# Side-chain recognition between a minibinder and toxin CcdB

The surface that this minibinder covers on toxin CcdB from Sphingomonadaceae is assembled from strands, loops and helical segments. Much of it is nonpolar, interspersed with polar side chains and backbone groups available for hydrogen bonding. Nothing here rests on measurement: all structures and outcomes are computed predictions.

Target sequence: MAKFDVHRLADGTLVVDCQSDLVDVFDSRFVVPLVRPGSINVPIRRLMPAFDVAGEQRVMATPFASAMAKWALGPAIGSLAAHDLEISMALDVLISGI

Starting binder, 93 residues: HPSLREALERALARTEARAASAAAIQEAAVSDEREKEIFRRLREAVEAGAPYEEMMRIAGRSELLNKFGSSVTEILLARIEYLRQRLEELDRQ

Predicted structure:
């Protein structure tokens, strides 16, 4: 598993793995949900960017970033590595504040 | 050089502000009124300096925060409690 991999969880929820590949010593990964645009409000656009994931628009729900067990992620279904700057900027807003 | 107490107080205030801001953003982001009320109550509890157990009880009611494991919100609340305990230790010395 790698940073920016996209996983579909058992309940159908999509997440993006935001954990550094250099810090892969725990049984968990830092993930952010990727939700359908109509299911969430976007109060701060830079915090919650939108991407195309498997042909569907998805919003990165950065306020709900969480740690998740590796065994719950399963195989990657795609990657958002091409969007590394936008994802990193969104995480900076969450971690450093607005 | 600021004293250890001053450094801990600044870190506590910064962490409280981040936790309150996160709850406010979460309230604005969710559509579900039950979840909105939980995040509103959490922000208010953080701003009021509520005990750790109360803040965690409020956060624990959110299905969204509990879905994935340890949320950033819970990490911030735990850090608030850690900093409070360090300040209490200084007051006892």
């Amino acid at each position: 598993m790698a940073k920016f991999d996209v996983h579909r969880l058992a309940d159908g929820t999509l997440v993006v793995d935001c954990q550094s590949d250099l810090v892969d010593v725990f049984d968990s990964r830092f993930v952010v949900p990727l939700v359908r645009p109509g299911s969430i409000n976007v109060p701060i656009r830079r915090l919650m960017p939108a991407f195309d994931v498997a042909g569907e628009q998805r919003v990165m729900a950065t306020p709900f970033a969480s740690a998740m067990a590796k065994w719950a992620l399963g195989p990657a279904i795609g990657s958002l590595a091409a969007h590394d700057l936008e994802i990193s900027m969104a995480l900076d807003v969450l971690i450093s504040g607005i | 050089h600021p004293s250890l107490r001053e450094a801990l107080e600044r870190a506590l205030a910064r962490t409280e502000a981040r936790a309150a801001s996160a709850a406010a953003i979460q309230e604005a982001a969710v559509s579900d009124e039950r979840e909105k009320e939980i995040f509103r109550r959490l922000r208010e509890a953080v701003e009021a300096g509520a005990p750790y157990e109360e803040m965690m009880r409020i956060a624990g009611r959110s299905e969204l925060l509990n879905k994935f494991g340890s949320s950033v919100t819970e990490i911030l609340l735990a850090r608030i409690e850690y900093l409070r305990q360090r300040l209490e230790e200084l007051d006892r010395q």

At the start, the binder's first helix lies against target Ile40, Pro43, Ile44, Leu47, Pro63 and Phe64. A binder loop sets Phe68 against the target's strands, while binder Ser70 and Val72 pair their backbones with target Ala67 and Ala65. Each variant is made from and compared with the baseline, the best design so far.

## p.Ser71Val

When you put p.Ser71Val into the binder, predicted affinity for the target falls. The loop serine only grazes target Ala65 and Ser66, and the valine variant cannot be placed reliably. So little contact does not explain the loss. The starting design remains the baseline.

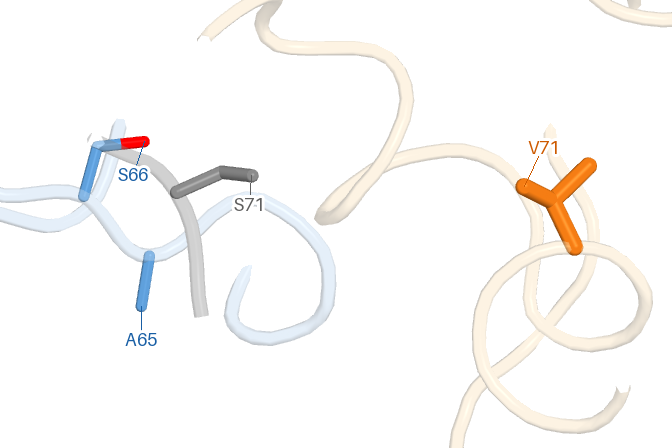
p.Ser71Val laid onto the earlier pose near target Ala65 and Ser66, with the old side chain gray, the new one orange and target residues blue. Here and below, any dashes link polar atoms that lie close in one sampled model; the description keeps to bonds found in a majority of the models.

## p.Gln26Phe and p.Ser31Lys

When p.Gln26Phe and p.Ser31Lys are introduced into the baseline, predicted binding declines. Binder Gln26, in the first helix, hydrogen-bonds to the backbone of target Pro63 and rests against Phe64; binder Ser31, in a loop, brushes target Ser39 and Asn41. The variant has no dependable pose. Phenylalanine cannot supply glutamine's hydrogen bond, but either change could be responsible, and neither is kept.

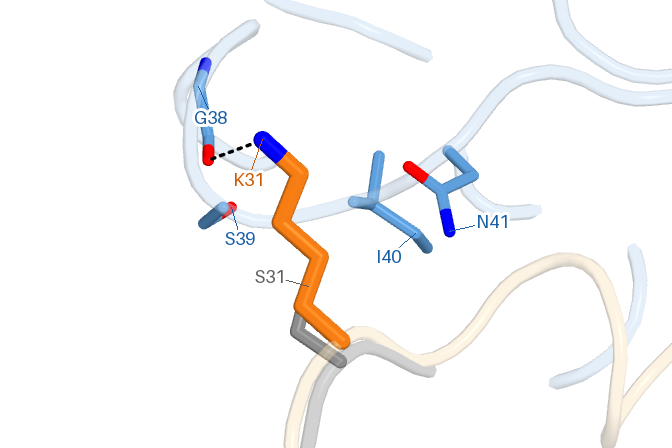
p.Ser31Lys beside target Gly38, Ser39, Ile40 and Asn41.

## p.Arg18Leu and p.Gln26Tyr

In the variant with p.Arg18Leu and p.Gln26Tyr, the modelled interaction is weakened. Binder Arg18, also in the first helix, initially only skims target Ile95 and Ser96. The new arrangement is uncertain, though an aromatic ring may fit poorly where glutamine bonds to target Pro63. Both changes are dropped.

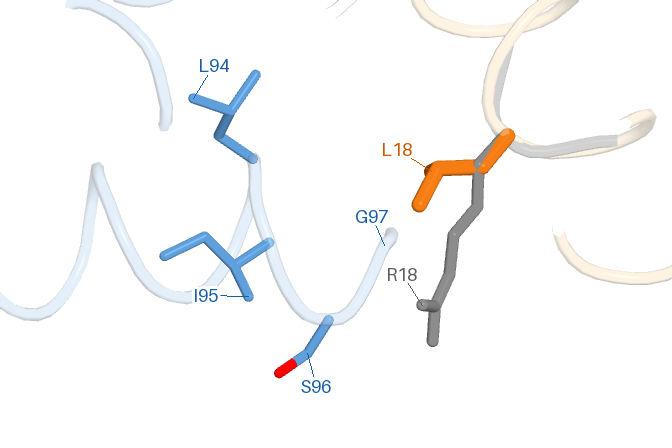
p.Arg18Leu laid onto the earlier pose near target Leu94, Ile95, Ser96 and Gly97.

## p.Ala29Gln

With p.Ala29Gln in the binder, expected affinity falls. The alanine, at the end of the first helix, nestles against target Ile40 and Pro43 and pairs its backbone with Asn41. Glutamine yields no convincing complex, perhaps because this close approach leaves little room for a long side chain. Alanine stays.

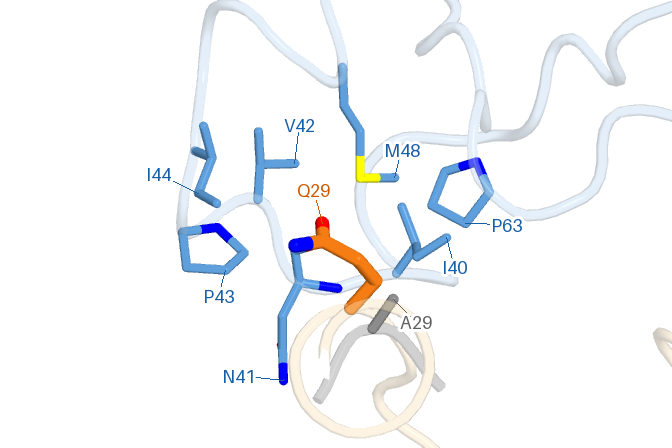
p.Ala29Gln among target Ile40, Asn41, Pro43 and Met48.

## p.Ile25Phe and p.Val72Tyr

When p.Ile25Phe and p.Val72Tyr enter the baseline, predicted binding improves greatly. In the first helix, binder Phe25 keeps isoleucine's contacts with target Ile44, Leu47 and Pro63 and adds Leu94. In the fourth, binder Tyr72 keeps valine's contacts with target Phe30 and Ala65, including the backbone bond, and reaches Leu94 and Ile95.

Nearby, binder Gln26 gains packing against target Pro63, binder Ala29 trades target Pro43 for Met48, and binder Ala28 loses its bond to target Asn41. Broader nonpolar coverage plausibly explains the gain, although this variant cannot apportion it. Both changes are carried forward.

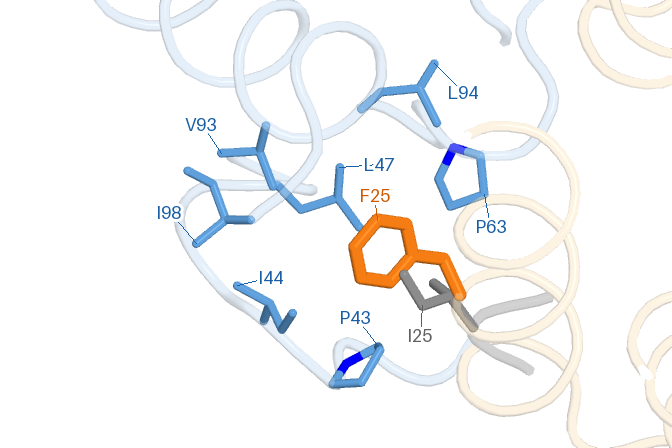
p.Ile25Phe among target Ile44, Leu47, Pro63 and Leu94.

## p.Gln26Val

In the p.Gln26Val variant, the computed interaction is much weaker. Valine still touches target Pro63 and Phe64 but cannot hydrogen-bond to the Pro63 backbone. Binder Phe39 and Leu65 also lose target Phe64, and binder Phe68 loses target Leu9. Glutamine, which is retained, may therefore help align the surrounding interface.

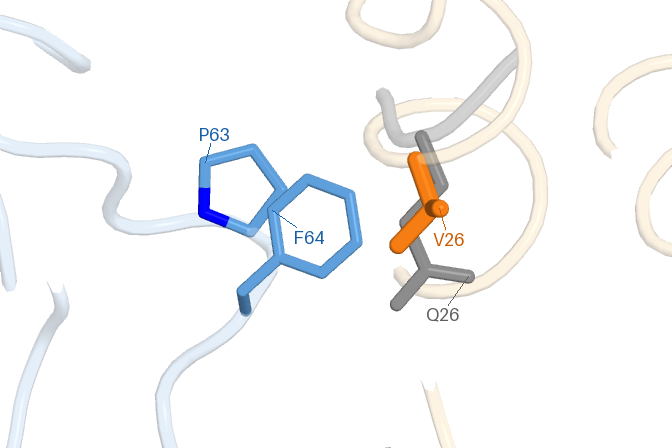
p.Gln26Val beside target Pro63 and Phe64.

## p.Phe68Trp and p.Ile75Phe

When you put p.Phe68Trp and p.Ile75Phe into the binder, predicted affinity falls sharply. Tryptophan meets the same target residues as the loop phenylalanine: Leu9, Thr13, Val15, Pro33, Ser66 and Met68. Binder position 75, in the fourth helix, gives up a glancing contact with target Ala67, and binder Leu65 loses target Phe64. These small differences hardly explain so large a decline. The baseline stands.

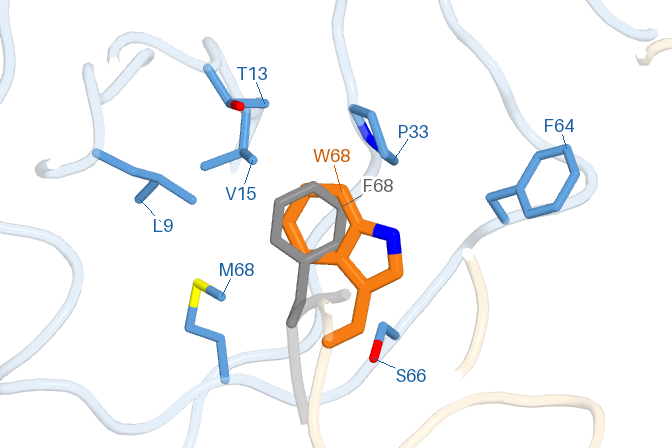
p.Phe68Trp against target Leu9, Thr13, Val15, Pro33 and Met68.

## p.Arg18Thr and p.Leu64Val

When p.Arg18Thr and p.Leu64Val are introduced, modelled binding declines steeply. In this baseline, binder Arg18 hydrogen-bonds to the backbone of target Ile95, and binder Leu64 leans from its loop onto target Phe64. Both replacements are shorter and β-branched and might fall short of these partners, but no reliable pose confirms this. Neither is adopted.

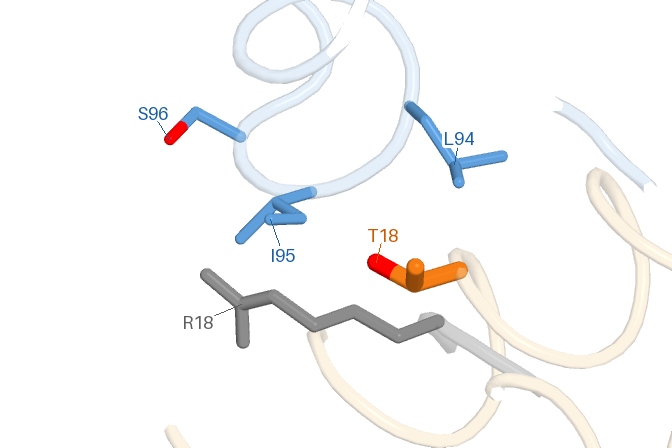
p.Arg18Thr near target Leu94, Ile95 and Ser96.

## p.Phe68Glu

In the p.Phe68Glu variant, the predicted interaction is severely weakened. Phenylalanine covers the largely nonpolar patch around target Leu9, Val15, Pro33 and Met68; with glutamate, the binder's placement becomes uncertain. Removing the ring and bringing a charge onto this patch are probably both costly. Phenylalanine stays.

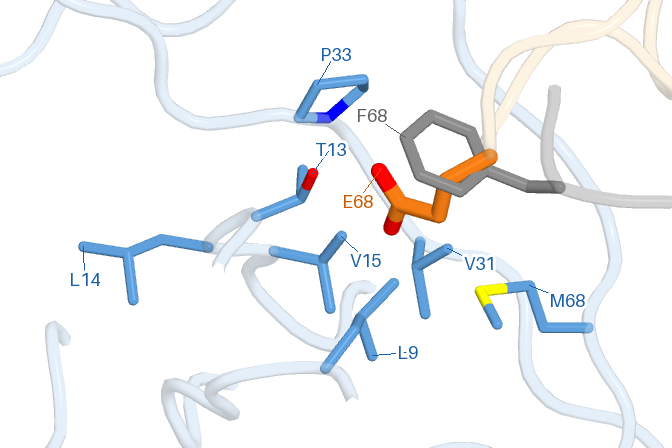
p.Phe68Glu laid onto the earlier pose among target Leu9, Val15, Pro33 and Met68.

## p.Arg18His

With p.Arg18His in the binder, predicted affinity rises. Histidine hydrogen-bonds to the backbone of target Ile95 just as arginine does, so the contacts leave the gain unexplained. A less flexible side chain may make the bond at a lower entropic cost. His18 joins the baseline.

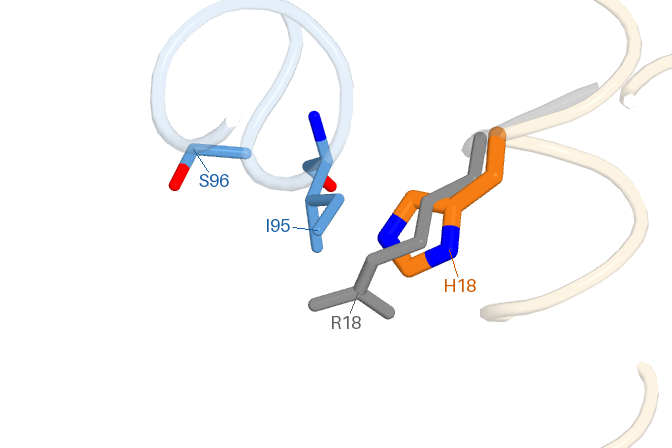
p.Arg18His beside target Ile95 and Ser96.

## p.Ala22Leu and p.Ser31Asn

When p.Ala22Leu and p.Ser31Asn are introduced into the baseline, computed binding improves. Binder Ala22, in the first helix, has no lasting contact, whereas leucine reaches target Pro63 and Ile98. Binder Asn31 preserves serine's hydrogen bond to target Asn41 and adds one to the Ser39 backbone.

Binder His18 now bonds to the backbone of target Leu94 and lies against Ile95 and Gly97, while binder Phe25 loses target Pro63. New packing and new hydrogen bonds may both contribute, and both changes are kept.

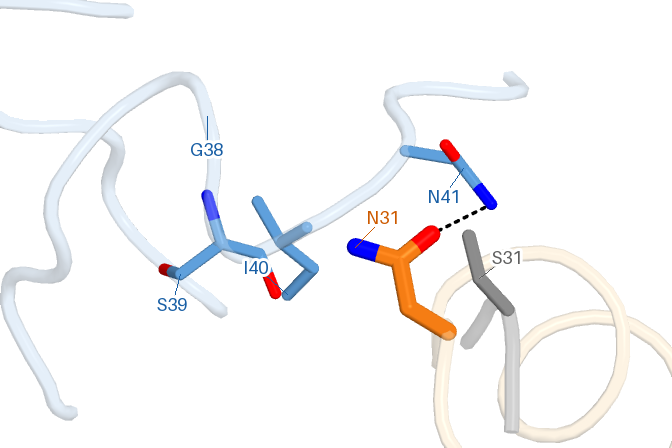
p.Ser31Asn beside target Gly38, Ser39, Ile40 and Asn41.

## p.Ser21Asn and p.Ser71Val

In the variant with p.Ser21Asn and p.Ser71Val, the modelled interaction is greatly weakened. Binder Ser21, in the first helix, hydrogen-bonds to the backbone of target Ile98; asparagine merely brushes target Gly97. Binder Val71 settles against target Ala67.

Elsewhere, binder Phe25 and Asn31 gain target Pro63 and Ile40, but binder His18, Lys67 and Phe68 lose packing against target Gly97, Thr13 and Leu9, respectively. The lost bond may matter, as may the valine, already unfavorable alone. Both changes are discarded.

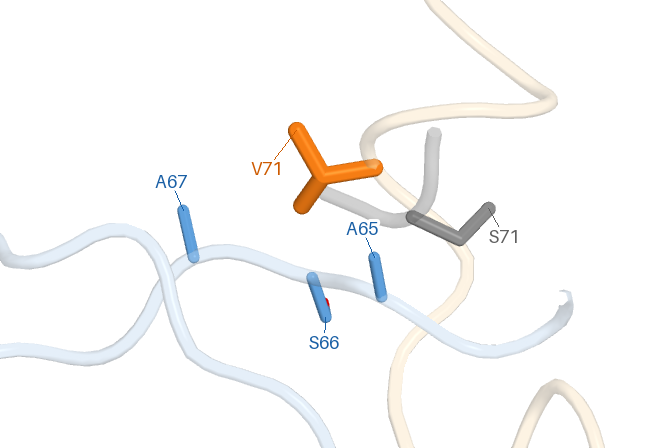
p.Ser71Val near target Ala65, Ser66 and Ala67.

## p.Ala13Glu

When you put p.Ala13Glu into the binder, expected affinity roughly holds. Neither residue at this first-helix position makes a persistent target contact, which probably accounts for the tolerance. The baseline keeps alanine.

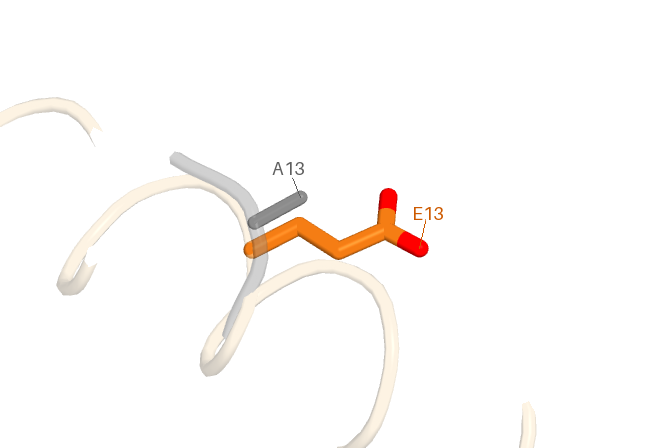
p.Ala13Glu, with no target residue close enough to be drawn.

## p.Phe25Ile

When p.Phe25Ile restores the starting residue, predicted binding improves. Phenylalanine in this baseline touches target Pro43, Ile44 and Ile98; isoleucine exchanges Pro43 for Pro63. With binder Leu22 now a helical turn away, the smaller side chain may fit better. This hints that binder Tyr72 drove the earlier paired gain, although the surroundings have since changed. Ile25 is carried forward.

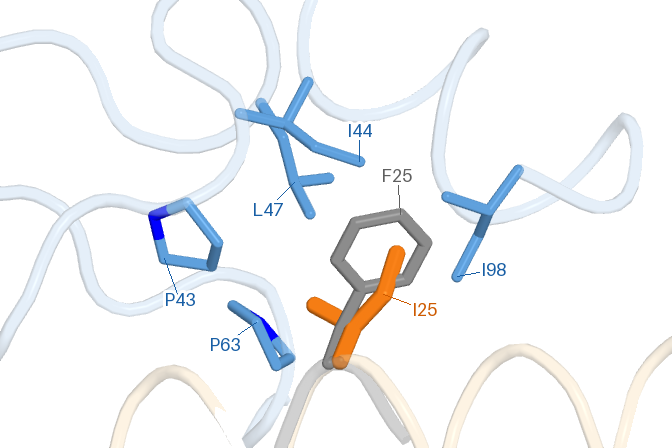
p.Phe25Ile among target Pro43, Ile44, Leu47, Pro63 and Ile98.

## p.Ala29Arg and p.Asn31Leu

In the variant with p.Ala29Arg and p.Asn31Leu, the computed interaction is far weaker. Binder Ala29 sits against target Ile40 and Pro43, while binder Asn31 bonds to target Asn41 and the backbones of Gly38 and Ser39. No trustworthy pose emerges for the variant. Arginine may crowd this loop, and leucine's side chain cannot hydrogen-bond. Neither is retained.

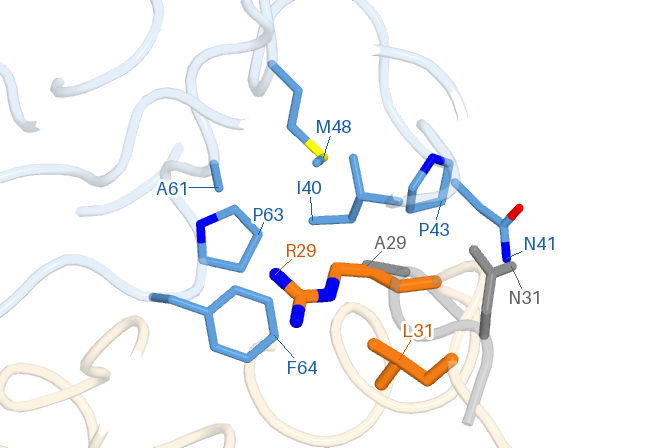
p.Ala29Arg and p.Asn31Leu laid onto the earlier pose near target Ile40, Asn41, Pro43 and Met48.

## p.Leu22Tyr and p.Gln26Met

With p.Leu22Tyr and p.Gln26Met in the binder, predicted affinity drops steeply. Tyrosine abandons leucine's contacts with target Pro63 and Ile98, instead touching Leu94 and bonding to the Val93 and Leu94 backbones. Methionine keeps target Phe64 but lacks the bond to Pro63, and binder Tyr72 loses target Phe30. The new bonds apparently do not repay these losses, and the baseline stands.

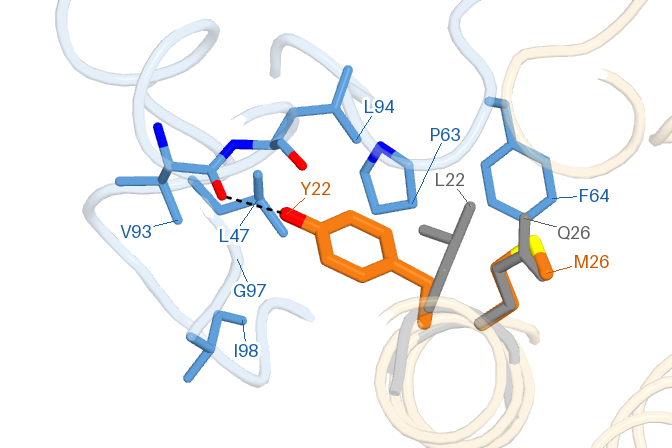
p.Leu22Tyr and p.Gln26Met among target Pro63, Phe64, Val93, Leu94 and Ile98.

## What CcdB wants from a binder

The best design carries p.Arg18His, p.Ala22Leu, p.Ser31Asn and p.Val72Tyr. Its interface is modelled with confidence, and it is predicted to bind far better than the start.

Final sequence: HPSLREALERALARTEAHAASLAAIQEAAVNDEREKEIFRRLREAVEAGAPYEEMMRIAGRSELLNKFGSSYTEILLARIEYLRQRLEELDRQ

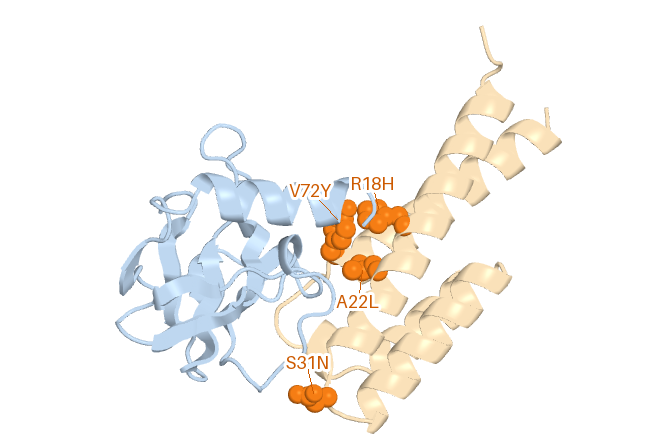
The whole final complex, with the target pale blue, the binder pale orange and side chains that differ from the start as orange spheres.

The predictions favor aromatic coverage of two nonpolar patches: binder Phe68 over target Leu9, Val15, Pro33 and Met68, and binder Tyr72 over target Phe30, Ala65, Leu94 and Ile95. Aliphatic binder Leu22 and Ile25 cover target Pro63 and Ile98, while binder Val30, Phe39 and Leu64 surround target Phe64.

They also favor polar side chains that reach the target's backbone: binder Gln26 to target Pro63, binder His18 to target Leu94, and binder Asn31 to target Gly38 and Ser39. Backbone pairing at binder positions 29, 70 and 72 completes the interface, with a small alanine preferred at 29.

Single changes argue against binder Val26, Gln29, Glu68 and Val71. Every variant that replaces binder Gln26 fares worse, though most carry another change, and the evidence against binder Asn21, Tyr22, Val64 and Trp68 comes only from pairs. Overall, the predictions favor extending nonpolar contact while preserving the hydrogen bonds to the target's backbone.